The target was a DUF2059 domain-containing protein from Acinetobacter.

Target sequence: MKTKVIFSSLLCLMMAQNLFAELPQRNNLSPQLKASLSDKILSKDEIMQGADRSQNIYFTCLSETSESIKKQFPNANKDMLINITNATCENPEDLFNVYNILLASSSMNKPMSEKQASVFIENAYKKNGREKTNEAVRAKVLKDLRIIE

Starting minibinder: MSILAAFLFARVVYYAKKHMDERKVDEENKKKIDELLKQIEEKLEKDDNEEAKELLKELKEIVDKTSGKEETEGDKYLRKFIEELKEVLEKES

Co-folded model of the target and the binder:
Amino acid sequence: MKTKVIFSSLLCLMMAQNLFAELPQRNNLSPQLKASLSDKILSKDEIMQGADRSQNIYFTCLSETSESIKKQFPNANKDMLINITNATCENPEDLFNVYNILLASSSMNKPMSEKQASVFIENAYKKNGREKTNEAVRAKVLKDLRIIE
Amino acid sequence: MSILAAFLFARVVYYAKKHMDERKVDEENKKKIDELLKQIEEKLEKDDNEEAKELLKELKEIVDKTSGKEETEGDKYLRKFIEELKEVLEKES
């Protein structure tokens, strides 16, 4: 049994057993992500590069996680697949959301940093909760990636 | 502006910039596209969905004029996200 199979089975068990130890703040960005965000005001080119990278990381996380779940648990229902996949990819999702704000703001001549954009995401999470805030975008992305119908 | 509309607009911005770069769009049309993107964002912030839809139609017309005979994958995604954003704005009106 190579690392891939052990990792997938262990991931499901660790999520069930370590959830409370690894859920520091449901409605906040993780401390690790917040520490990695820069105060630097980004150029349009830097925003485009970050948007491309954050999209690739997030979409890859969703695709690889969902495929691993389907292989390990071929009878998992649709809701289980969706919930575990989205929960696993919350950190790349948060960075993806930061860059969507940066992309949208880049058209307004209102320069901002990664940290400044993250404040908008965190405020939305505090106001509406993480799951409600991301619900529509999650559904759209999973459908576009053909993970769900 | 909803979160889904913001996401779709971010995708429109991303692919519009790729379109201008990949197609070597002339400076006059680059300025028109950039100004349209700015105006669309302003209307979305004010929840003026009808004006935003009209500006998205203008954006699509310029994209069509600056596209070649063969549709690139980037042009395909740009048109897709413009239409999807228009649909979301219609439903949220």

All structures and outcomes here were computed, and none was measured in the lab.

## Variant 1: Y14L, E41G

Binder Y14 lay against target M48, A51, D52 and L103, hydrogen bonding to D52, while binder E41 rested on target M108. As long as Y14L and E41G were included, the binder was predicted to far outbind the start, and both were kept.

Both new residues made only light contact, but binder V13 gained target S107, and binder Y15 hydrogen bonded to target Q55. Smaller side chains may have let the helices settle differently, though neither substitution was tested alone.

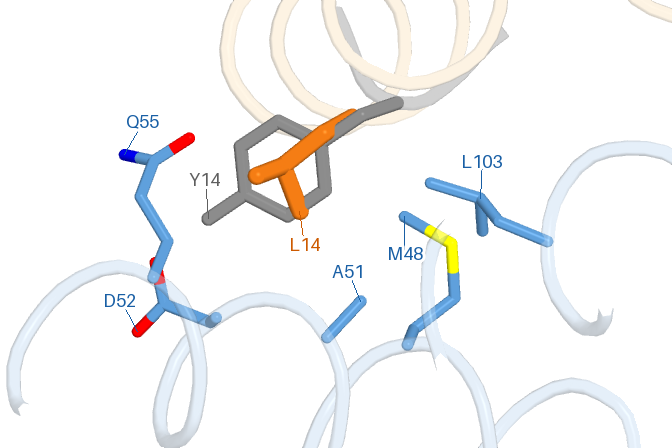
Y14L beside target M48, D52 and L103, with the old side chain gray, the new one orange and target residues blue. Only one of the repeated predictions is pictured each time, with dashes for its possible hydrogen bonds; the text counts only contacts that most of the models share.

## Variant 2: A10I, V63I

Binder A10, on helix 1, sat against target N100 and L103, while binder V63 had no stable contact. With A10I and V63I, the binder appeared in the prediction to bind less tightly than the best design so far.

The isoleucine at 10 reached target A104, which binder F9 lost. A branched side chain may have crowded this close approach.

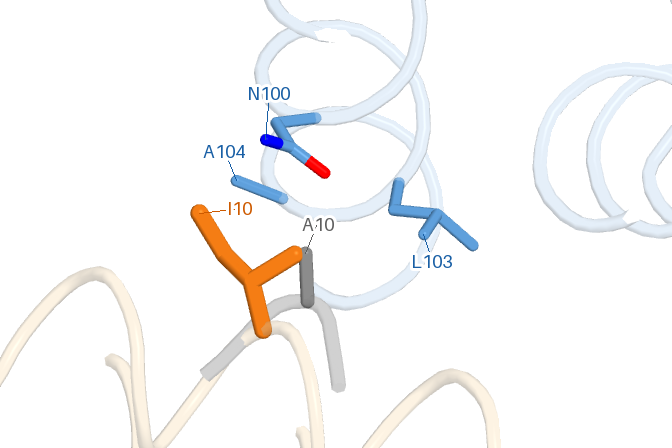
A10I with target N100, L103 and A104.

## Variant 3: V13T, E45L

Binder V13 touched target L103 and S107, and binder E45 touched target M108 and formed a salt bridge with target K110. Predicted binding strength for the V13T, E45L variant was far below that of the best design so far.

Threonine only grazed its neighbours, and leucine kept M108 but lost the salt bridge. Either a hydroxyl beside nonpolar L103 or the missing charge pair could have been costly.

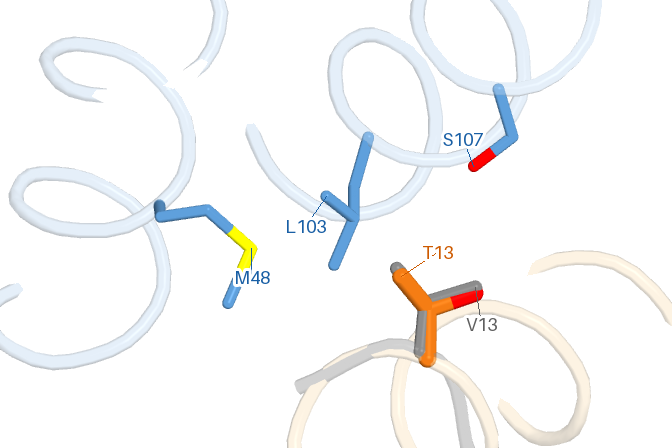
V13T with target M48, L103 and S107.

## Variant 4: L4R, E42R

Binder L4 covered target A136 and V137, and binder E42 leaned on target M108. Given L4R and E42R, the variant was expected to fall far short of the best design so far.

The arginines retained A136 and M108, but V137 was lost. Positive charges probably suited these nonpolar contacts poorly, especially with target K140 and K110 nearby.

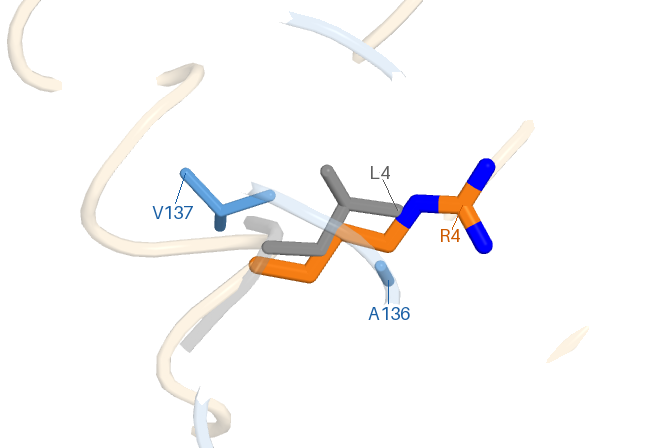
L4R with target A136 and V137.

## Variant 5: I3V, R11N, K69E

Binder I3 brushed target T133 and V137, binder R11 brushed target Q55, and the binder's loop residue K69 had no stable contact. Together, I3V, R11N and K69E gave a predicted affinity loss.

Valine settled against T133 and asparagine still skimmed Q55, but binder Y15 lost its hydrogen bond to Q55. These small shifts offered no clear explanation.

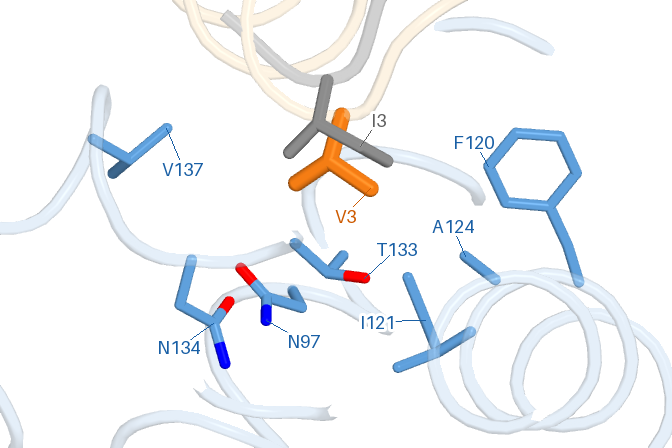
I3V with target F120, T133 and V137 among the surrounding residues.

## Variant 6: L8K, E42R, E45D

Binder L8 grazed target K140, while binder E42 and E45 met target M108, with E45 also pairing with target K110. With L8K, E42R and E45D included, the binder was predicted to badly underperform the best design so far.

No reliable binding arrangement emerged. Adding positive charge near target lysines while shortening the salt-bridging acid was a plausible cause.

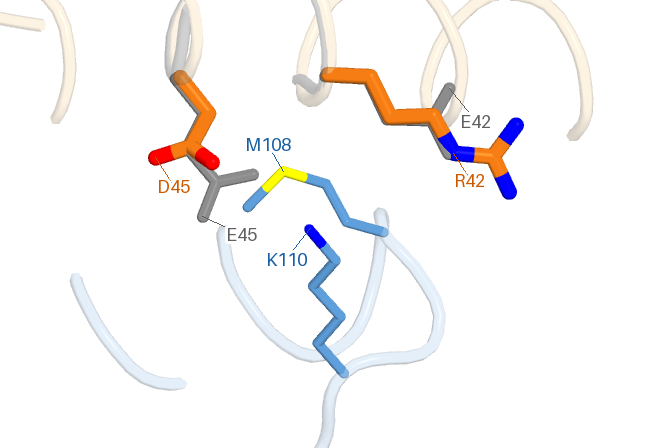
E45D and E42R with target M108 and K110, the variant overlaid on the earlier design's pose.

## Variant 7: A10L, R11Y, L14Y

Binder A10 met target N100 and L103, while binder R11 and L14 lightly touched target Q55 and the patch around target M48, respectively. With A10L, R11Y and L14Y, modelled binding appeared much weaker than for the best design so far.

The binder could not be placed with confidence. Enlarging three residues on one helix face may have overfilled the interface.

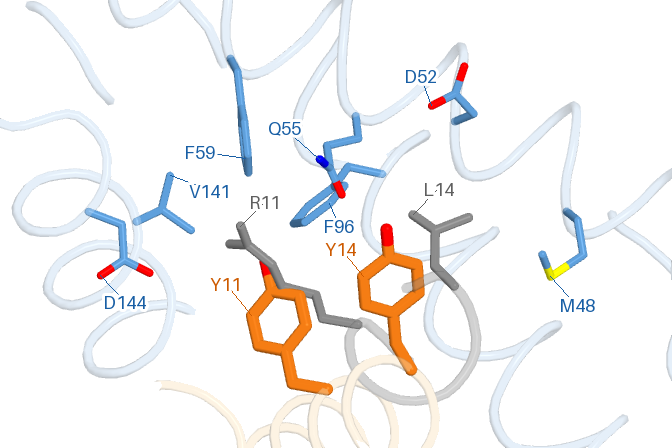
R11Y and L14Y with target residues including M48, D52, Q55 and F96.

## Variant 8: I3L, R11Y

Binder I3 had glancing contact with target T133 and V137, as binder R11 did with target Q55. Computed binding strength for the I3L, R11Y variant was much lower than for the best design so far.

Yet leucine rested on T133, and tyrosine hydrogen bonded to Q55. The contacts did not explain the drop, a reminder that an added hydrogen bond guarantees nothing.

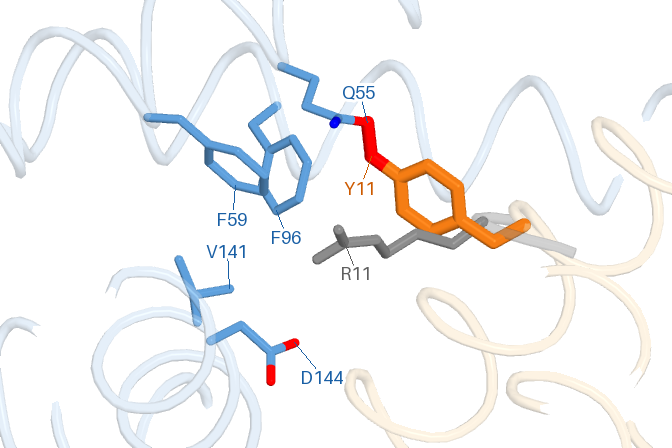
R11Y with target residues including Q55, F59 and F96.

## Variant 9: F7Y, L37F

Binder F7 nestled against target F96, V137 and V141, and binder L37, on helix 2, skimmed target S107. Given F7Y and L37F, the variant was expected to surpass the best design so far, and both were carried forward.

Tyrosine kept those nonpolar partners and added target K140, while binder I3 gained target F120 and T133. Binder F37 only skimmed S107. Better seating of helix 1 was a possible reason, but the credit could not be divided.

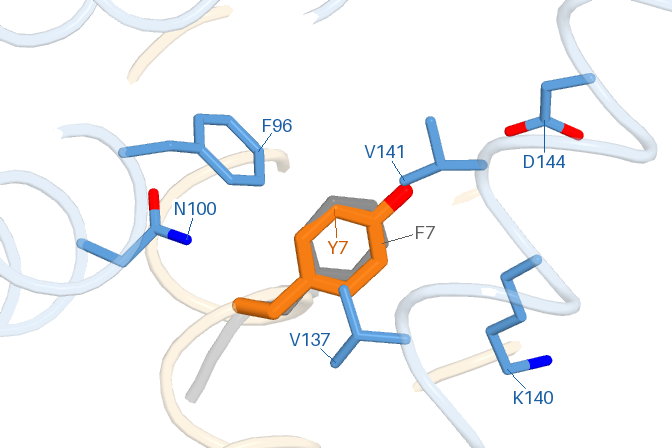
F7Y with target residues including F96, V137, K140 and V141.

## Variant 10: L8F, L14V, F81Y

Binder L8 touched target K140, binder L14 touched target M48 and D52, and binder F81 brushed target D144. Combining L8F, L14V and F81Y led to a large predicted affinity loss.

Phenylalanine kept K140, valine kept only M48, and tyrosine made no stable contact. Binder V13 also lost target L103. Valine was perhaps too short to fill the space at 14.

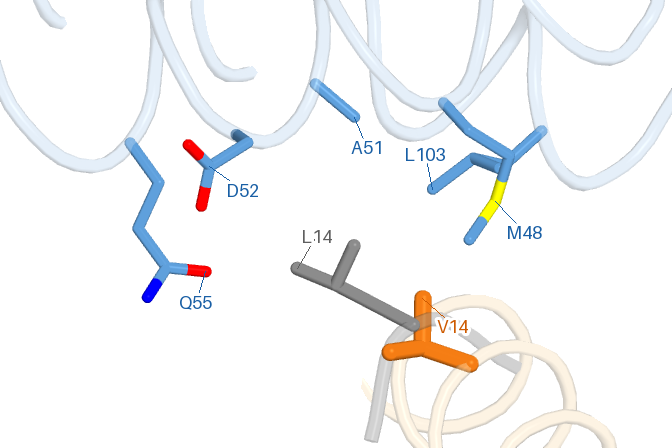
L14V with target M48, A51, D52, Q55 and L103.

## Variant 11: Y7F, A10V

Binder Y7 contacted target F96, V137, K140 and V141, and binder A10 contacted target N100 and L103. As long as it carried Y7F and A10V, the binder was predicted to trail the best design so far by a wide margin.

Both positions kept their partners, but binder I3, L8 and L14 lost contacts. Valine, bulkier than alanine and less favorable in a helix, may have displaced helix 1.

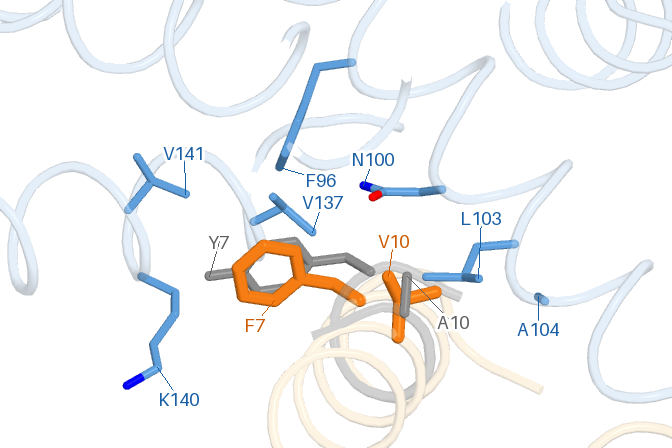
Y7F and A10V with target residues including F96, N100, L103 and V137.

## Variant 12: A6P, Y7L

Binder A6 grazed target N100 and I101, next to binder Y7 on the patch around target F96. With A6P and Y7L, the modelled binder appeared to hold on far less tightly than the best design so far.

There was no dependable pose to inspect. Proline likely disrupted the backbone hydrogen bonds of helix 1, and leucine removed a broad aromatic surface.

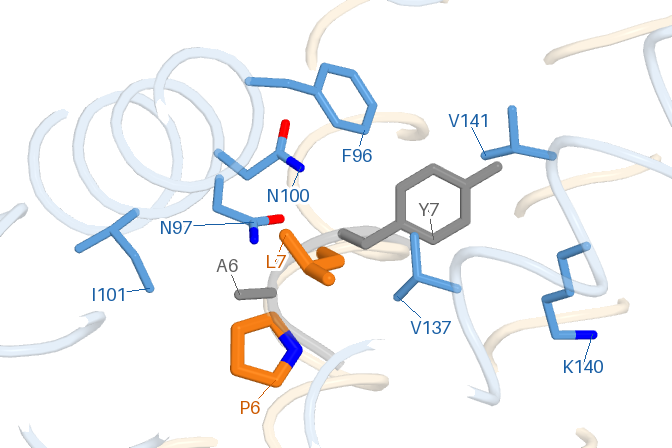
Y7L and A6P near target F96, N100, I101 and V137, the variant overlaid on the earlier design's pose.

## Variant 13: L14F, K17W, E51K

Binder L14 touched target M48 and D52, binder K17 touched target M48, and binder E51 had no stable contact. Predicted binding strength for the L14F, K17W, E51K variant was higher than for the best design so far, and all three were kept.

Phenylalanine covered target M48, A51, D52 and L103, and tryptophan spanned target K44, M48, L103, S106 and S107. Binder K51 made no stable contact, so the likelier cause was the two rings burying a broad, partly nonpolar surface.

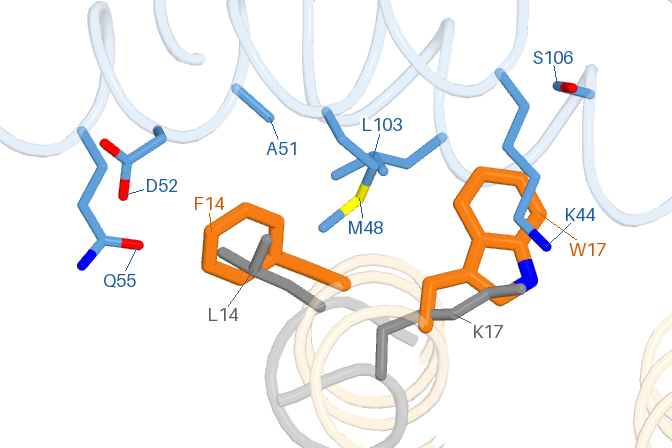
L14F and K17W with target residues including K44, M48, D52 and L103.

## Variant 14: L4A, F14V, D34A

Binder L4 met target K140, binder F14 covered target M48, A51, D52 and L103, and binder D34 brushed target S107. Given L4A, F14V and D34A, binding was expected to fall far short of the best design so far.

Valine held only M48 and L103, the alanines made little or no contact, and binder R11 lost a hydrogen bond to target N100. Trimming probably left the interface underfilled.

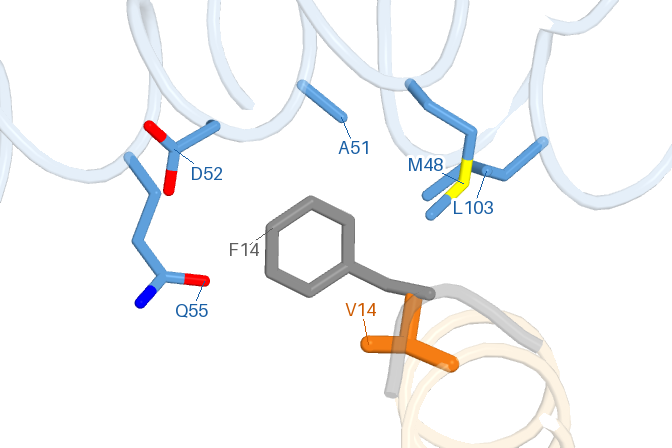
F14V with target M48, A51, D52, Q55 and L103.

## Variant 15: K38N, E84F

Binder K38 skimmed target S107, M108 and N109. Binder E84, on helix 4, formed a salt bridge with target K140 while lying near target D144. The K38N, E84F variant showed a large loss in predicted affinity.

Asparagine kept the same light contacts. Phenylalanine lay against K140 without pairing its charge, and the bridge from binder K80 to target D144 also vanished, suggesting that these charge pairs mattered.

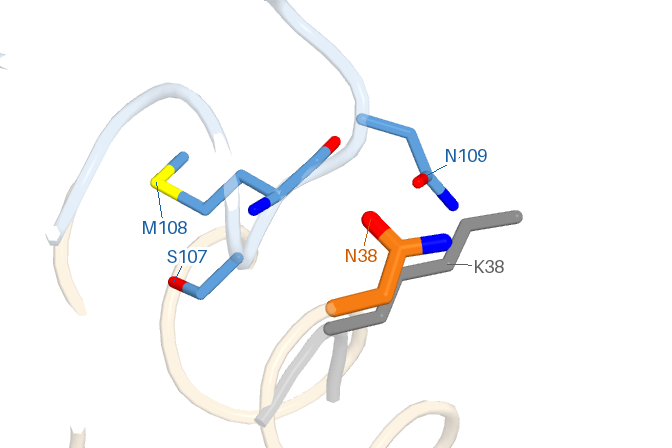
K38N with target S107, M108 and N109.

## Variant 16: F14Y, K80A

Binder F14 occupied the patch around target M48, and binder K80 paired with target D144 close to the like-charged target K140. With F14Y and K80A included, the binder was predicted to track the best design so far closely, and neither was kept.

Tyrosine preserved the ring contacts and hydrogen bonded to target D52, while binder Y15 lost its bond to target Q55. Alanine shed both an attraction and a repulsion, so gains and losses may have cancelled.

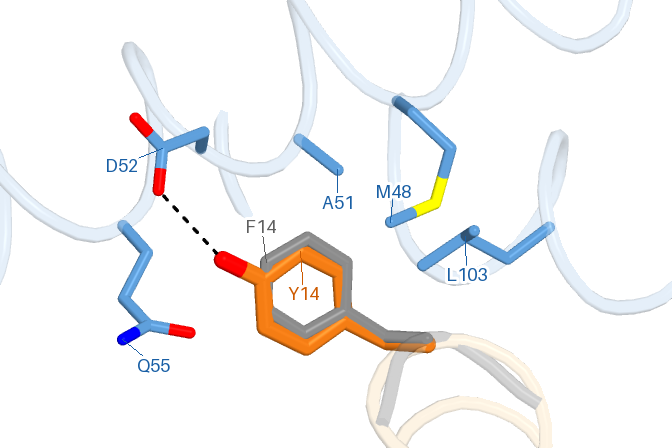
F14Y with target M48, A51, D52, Q55 and L103.

## Variant 17: L4M, Y7F, M20V

Binder L4 touched target K140, binder Y7 touched target F96, N100 and V137, and binder M20 grazed target K44. With L4M, Y7F and M20V, modelled binding appeared about as tight as for the best design so far, which stayed in place.

Methionine added target A136 and V137, phenylalanine lost N100, and valine made no stable contact. The ring at 7 seemed to matter more than its hydroxyl.

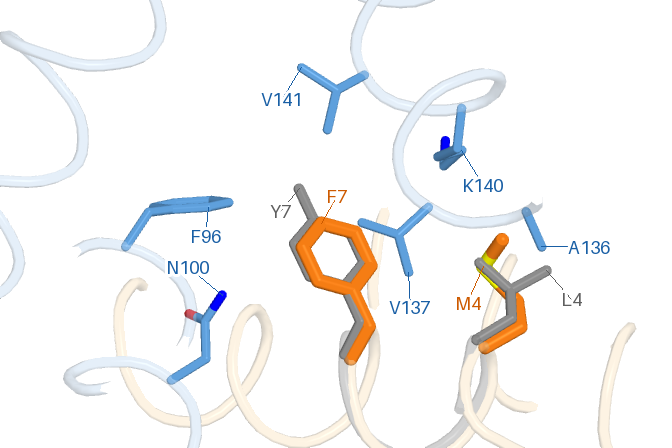
Y7F and L4M with target residues including F96, A136, V137 and K140.

## Variant 18: E42G, K80R, F81W

Binder E42 brushed target M108, and binder K80 paired with target D144, which binder F81 grazed. Predicted binding strength for the E42G, K80R, F81W variant was lower than for the best design so far.

Glycine still brushed M108 and tryptophan reached target K140, but arginine formed no salt bridge. Since losing that bridge was tolerated in variant 16, added bulk on helix 4 or glycine loosening helix 2 may have contributed.

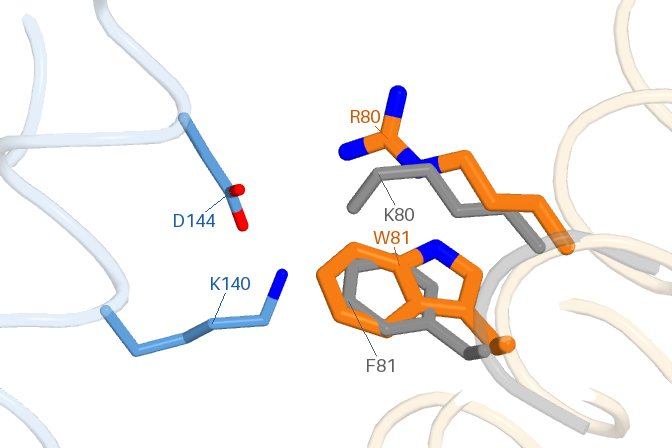
K80R and F81W with target K140 and D144.

## What this target wanted

The best design overall was variant 13, carrying F7Y, Y14F, K17W, L37F, E41G and E51K relative to the start. It was predicted to bind far better than the start, with a confidently modelled interface.

Final sequence: MSILAAYLFARVVFYAWKHMDERKVDEENKKKIDELFKQIGEKLEKDDNEKAKELLKELKEIVDKTSGKEETEGDKYLRKFIEELKEVLEKES

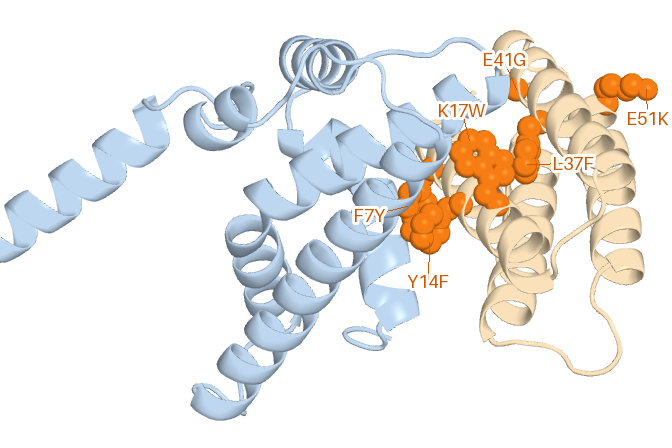
The final complex, with the target pale blue, the binder pale orange and side chains that differ from the start as orange spheres.

The predictions favored an interface carried by binder helix 1, although substitutions always came in groups, so individual preferences remained inferences. Position 7 suited tyrosine or phenylalanine against target F96 and V137. An aromatic at 14 together with tryptophan at 17 suited the surface around target M48 and L103. Between these, the predictions favored a small alanine at 10, arginine at 11 for hydrogen bonds to target Q55 and N100, and a nonpolar valine at 13. At the edges they favored leucine or methionine at 4, and glutamates at 45 and 84 opposite target K110 and K140.

Predicted binding fell in variants that enlarged binder position 10, shrank 14 to valine, replaced R11, made 13 polar, put proline in helix 1, gave up either salt-bridging glutamate, or added positive charge at 4, 8 or 42.